The target is an HPF/RaiA family ribosome-associated protein from Burkholderiales, possibly a single domain of it.

Target sequence: MQVLFKPRHPQAIDLREMTERRVRFVLRRLGQTIPRAEIQMSDVNGPRGGADKRCQVALHTDGLRPVVVSSAAGDWRTALDDALARAARFLLRLRRRSTDSRRLRQRPIQYEL

Starting nanobody, numbered sequentially along the chain: QVQLQESGGGLVQAGDSLRLSCAASGRTSSIDIMGWFRQAPGKEREFVAASLTFNLEADSVKGRFTISRNNAKNTVYLQMNSLKPEDTAVYYCVALEQEDGVYVMYPDYPNYWGQGTQVTVSS

All structures, and every verdict on whether binding rises, falls or holds, come from computation rather than measurement.

## Mutant 1: position 103

The first substitution is Y to L at position 103, in the nanobody's CDR3, where the backbone hydrogen-bonds to that of target V68. As a result, predicted affinity decreases, and the starting design remains the current lead. No reliable binding pose emerges. Leucine could make the same backbone bond, so that contact does not explain the loss.

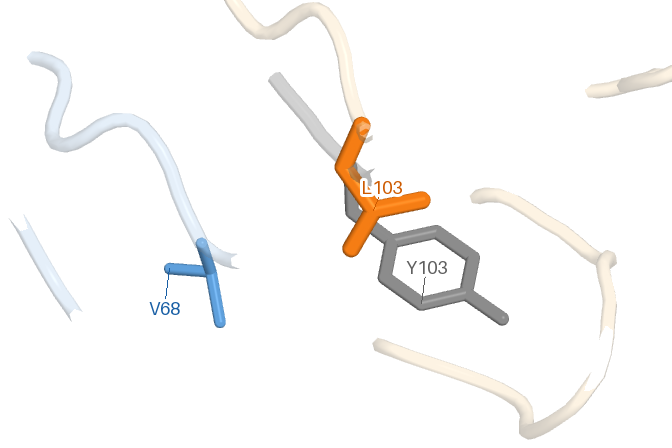
Y to L at position 103 beside target V68, with the old side chain gray, the new one orange and target residues blue. Dashes in these pictures mark polar contacts in a single prediction; a bond that most other predictions lack is treated as absent in the text.

## Mutant 2: positions 106 and 109

This mutant combines Y to G at position 106 with Y to R at position 109. These CDR3 tyrosines rest against the target, the first on R65 and L94, the second on F90. Carrying both substitutions, the nanobody is probably a weaker binder than the current lead. Its placement becomes uncertain, plausibly because two rings no longer cover the target helix's nonpolar side chains.

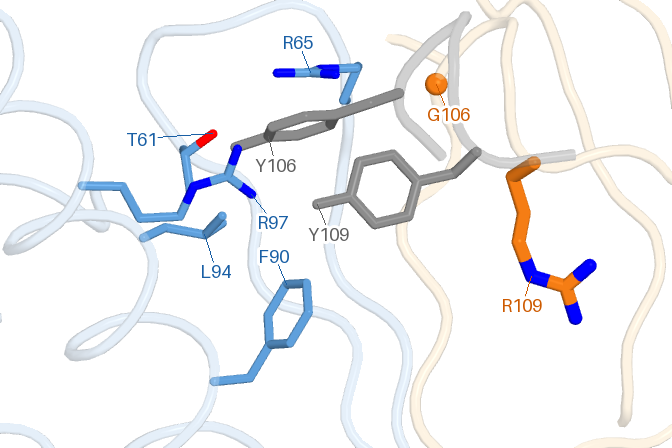
Y to G at position 106 and Y to R at position 109, near target R65, F90 and L94.

## Mutant 3: positions 54, 101 and 107

The substitutions are F to Y at position 54, G to I at position 101 and P to Q at position 107. In CDR2, F54 lies against target R8, Q40, M41, S42 and Q56. In CDR3, G101 makes a backbone hydrogen bond with target S70, and P107 grazes target R65. The combination leaves the predicted hold looser than the current lead's. Without a dependable pose, no single substitution can be blamed.

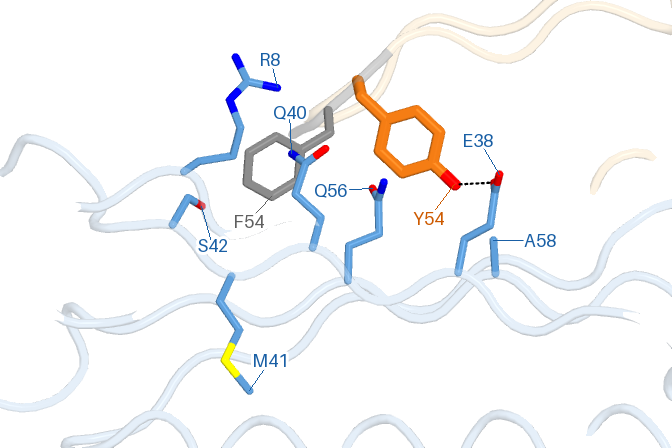
F to Y at position 54, among target R8, Q40, S42 and Q56.

## Mutant 4: positions 52 and 56

CDR2 receives L to Y at position 52 and L to D at position 56. Both leucines touch target V68, with L52 also meeting target Q56 and L56 meeting target A58. In the prediction, this mutant performs worse than the current lead. It finds no settled pose. Crowding by the ring or a charge against nonpolar surface could be responsible.

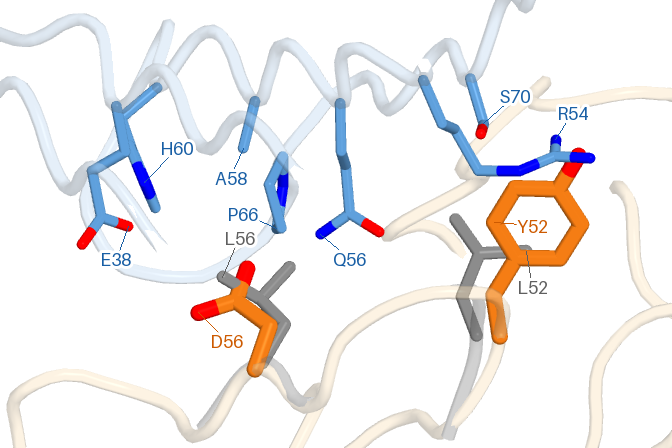
L to Y at position 52 and L to D at position 56, overlaid on the lead's pose near target Q56, A58 and P66.

## Mutant 5: position 52

L to W at position 52 alone replaces the leucine lying against target Q56 and V68. If tested, this mutant should come out behind the current lead. Again the pose is unresolved. Both aromatic replacements accompany a loss, which suggests limited room here.

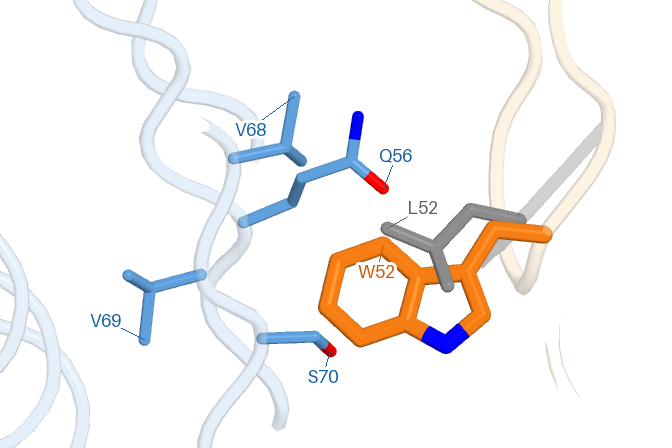
L to W at position 52, overlaid on the lead's pose near target Q56 and V68.

## Mutant 6: position 101

G to M at position 101 adds a side chain where the backbone bonds to target S70. Predicted affinity holds, and the current lead is kept. M101 only brushes target S70 and R86, the backbone bond disappears, and binder L56 loses touch with target A58. Glycine appears dispensable, although methionine brings no evident benefit.

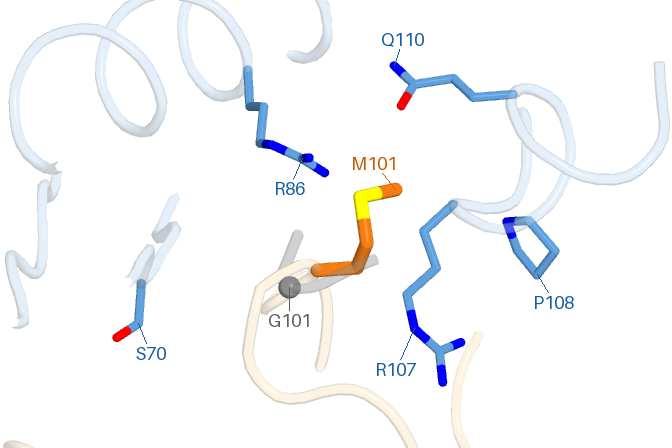
G to M at position 101, near target S70 and R86.

## Mutant 7: position 106

Y to W at position 106 enlarges the ring that meets target R65 and L94. With tryptophan, the nanobody is probably a stronger binder, and it becomes the current lead. W106 keeps both contacts and adds a hydrogen bond to the backbone of target R65. The likely advantage is that indole offers a broad nonpolar face together with a well-placed NH donor.

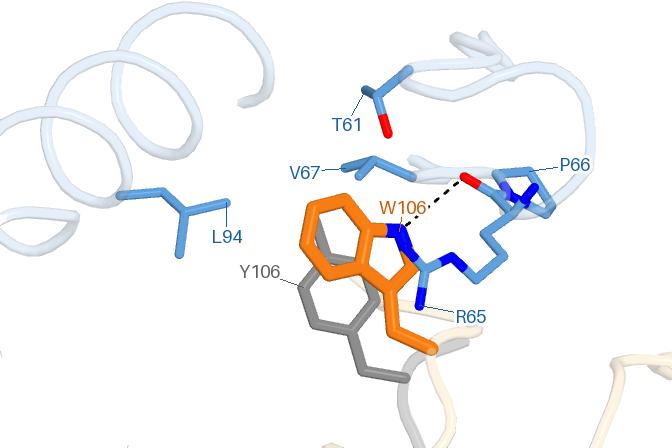
Y to W at position 106, beside target R65, V67 and L94.

## Mutant 8: positions 54 and 100

F to Y at position 54 returns, now with D to S at position 100. F54 occupies the patch around target Q40, and D100 has a backbone hydrogen bond to target R86. The pair leaves the modelled hold about as it was, and neither is adopted. S100 preserves the bond. Y54 gains a hydrogen bond to target S42 but gives up target R8 and M41, while binder T53 loses its bond to target S70. Gains and losses may cancel.

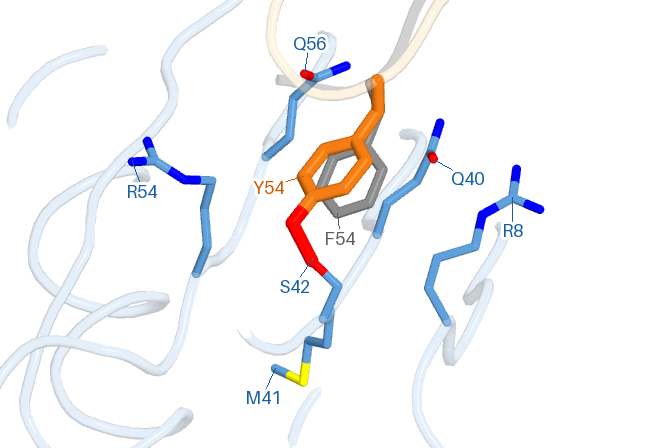
F to Y at position 54, near target R8, Q40, M41 and S42.

## Mutant 9: positions 54 and 101

F to L at position 54 accompanies G to N at position 101. F54 spans the same patch, while G101 in this lead merely skims target V68 to S70 and R86. The mutant performs worse than the current lead in the prediction. N101 stays peripheral, L54 no longer reaches target R8 or M41, and binder T53 again loses target S70. These losses resemble mutant 8's but lack a compensating bond, which may explain the difference.

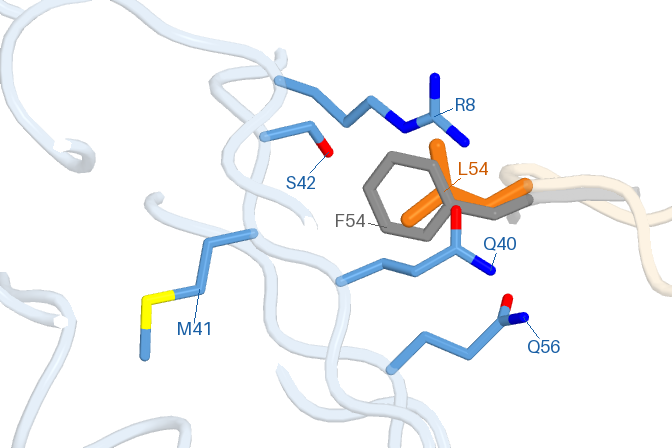
F to L at position 54, near target R8, Q40, M41 and Q56.

## Mutant 10: positions 53, 55 and 101

This mutant carries T to K at position 53, N to Y at position 55 and G to Y at position 101. T53 hydrogen-bonds to target S70, whereas N55 only grazes target Q40 and G101 makes light contact. If tested, it should come out far behind the current lead. No credible pose is found. Lysine near target R54 may be repelled, though either new ring could also interfere.

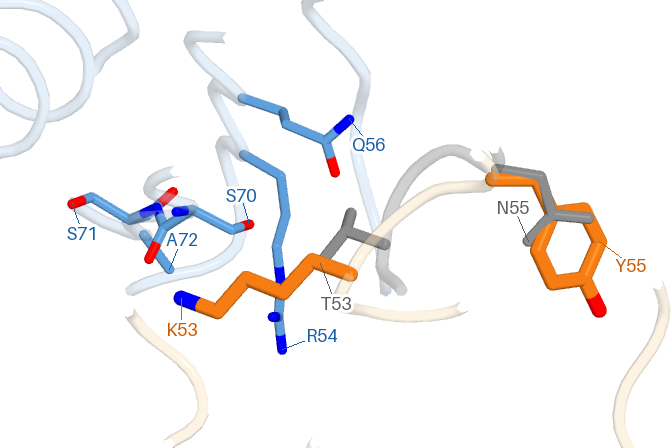
T to K at position 53 and N to Y at position 55, overlaid on the lead's pose near target R54, Q56 and S70.

## Mutant 11: position 103

Y to H at position 103 revisits the residue whose backbone pairs with target V68. Predicted affinity holds, so the current lead stands. H103 retains the pairing. Since histidine is tolerated and leucine, in the starting design, is not, a flat ring may matter more than the hydroxyl.

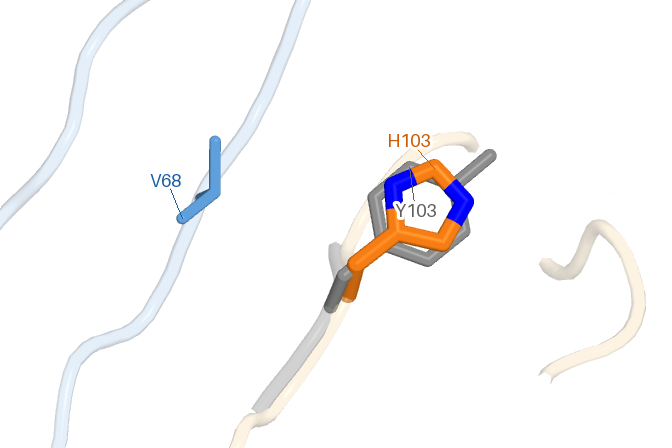
Y to H at position 103, beside target V68.

## Mutant 12: positions 33, 53 and 56

The substitutions are I to L at position 33, T to D at position 53 and L to V at position 56. I33, in CDR1, has no lasting target contact, T53 bonds to target S70, and L56 now touches target A58 and P66. Carrying all three, the nanobody is probably a stronger binder, and it takes over as the current lead. D53 keeps the S70 bond and adds a salt bridge and packing with target R54, plus a backbone hydrogen bond to target Q56. V56 retains A58, and L33 stays off the interface. Charge pairing is the likeliest reason, but no mutant isolates it.

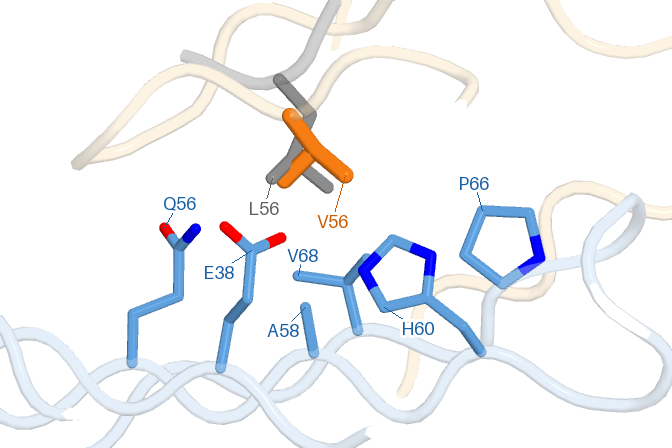
L to V at position 56, near target A58, P66 and V68.

## Mutant 13: positions 105 and 108

CDR3 takes M to L at position 105 and D to G at position 108. M105 rests on target P66 and pairs with its backbone, while D108 has no persistent partner on the target. Together they leave the predicted hold tighter, making this the current lead. L105 repeats methionine's contacts and G108 makes none. Nearby, binder W106 gains target L91 as binder Y109 leaves target F90. The loop may settle differently, though the contacts do not show which substitution helps.

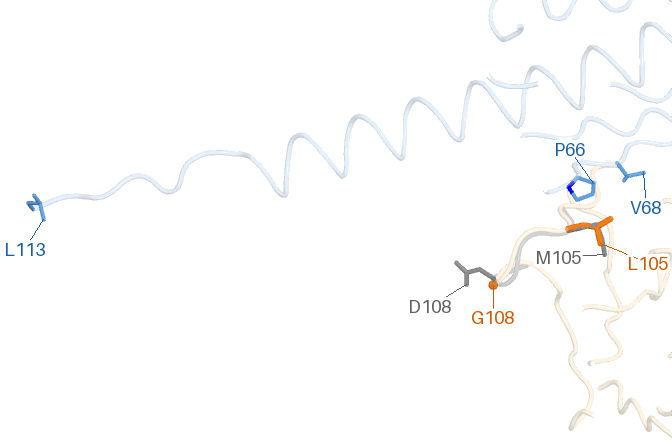
M to L at position 105 and D to G at position 108, with target P66 and V68.

## Mutant 14: positions 54 and 102

F to I at position 54 is paired with V to I at position 102. F54 touches target R8, Q40, S42 and Q56, and V102 sits against target V69, R86 and F90. In the prediction, the mutant performs worse than the current lead. I54 loses R8 and S42, I102 loses F90, and binder W106 slips from target L91. Isoleucine probably lacks the ring's reach at 54 and may fit less neatly than valine at 102.

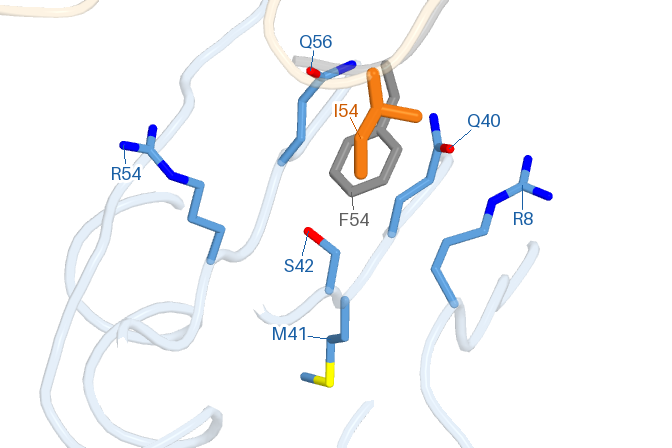
F to I at position 54, near target R8, Q40, S42 and Q56.

## Mutant 15: position 55

N to T at position 55 alters a CDR2 residue in glancing contact with target Q40 and Q56. If tested, it should come out level with the current lead, which is retained. T55 forms a backbone hydrogen bond to target Q40, apparently worth little, perhaps because it only replaces a bond to water.

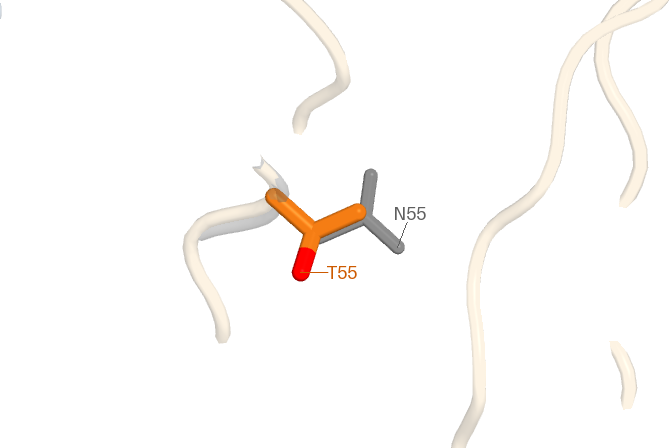
N to T at position 55, with no target residue close enough to draw.

## Mutant 16: positions 54, 57 and 102

F to I at position 54 and V to I at position 102 recur, joined by E to Y at position 57. F54 covers the patch around target Q40, V102 meets the target helix, and E57 hardly reaches target H60. Predicted affinity decreases relative to the current lead. Y57 remains marginal, and the isoleucines again miss target R8, S42 and F90, pointing to the same packing deficit.

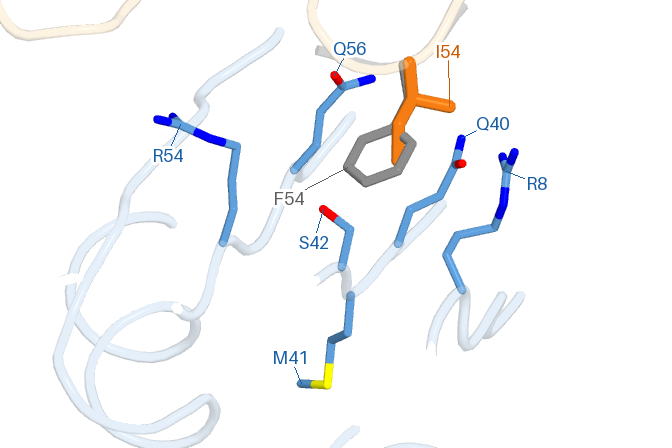
F to I at position 54, among target R8, Q40, S42 and Q56.

## The resulting design

The best design overall is mutant 13, predicted to bind far better than the start, with a confidently modelled interface. It carries L33, D53, V56, L105, W106 and G108.

Final sequence: QVQLQESGGGLVQAGDSLRLSCAASGRTSSIDLMGWFRQAPGKEREFVAASLDFNVEADSVKGRFTISRNNAKNTVYLQMNSLKPEDTAVYYCVALEQEDGVYVLWPGYPNYWGQGTQVTVSS

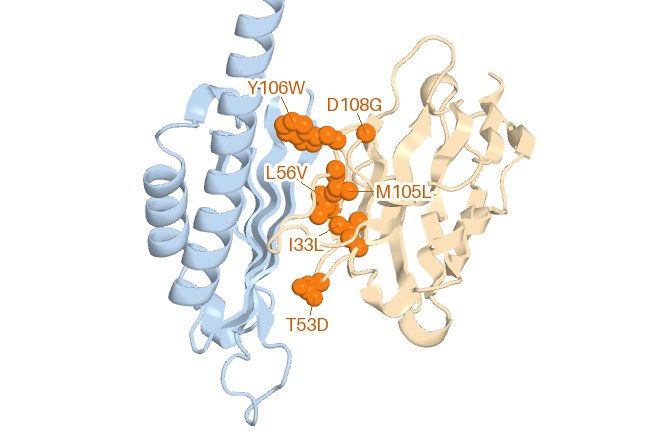
The final complex, with the target pale blue, the binder pale orange and side chains that differ from the start as orange spheres.

## What the target asks of a binder

The predictions favor a CDR3 that pairs its backbone with target P66 and V68 through positions 105 and 103, with leucine at 105 and a ring at 103. Binder V102 and V104 cover target F90, while tryptophan at 106 reaches target L91 and L94 and bonds to the backbone of target R65.

In CDR2, the favored choices are an aromatic residue at 54 beside target Q40 and S42, and modest aliphatic side chains at 52 and 56. Acids complement the target's arginines: binder D53 pairs with R54, D59 with R36 and D100 with R89. The framework contributes F47 on target P66 and K62 against target E38.

The predictions disfavor large rings at 52 and leucine at 103. On less direct evidence from combined substitutions, they also argue against aliphatic residues at 54, lysine at 53, aspartate at 56, isoleucine at 102 and stripping the ring from 106.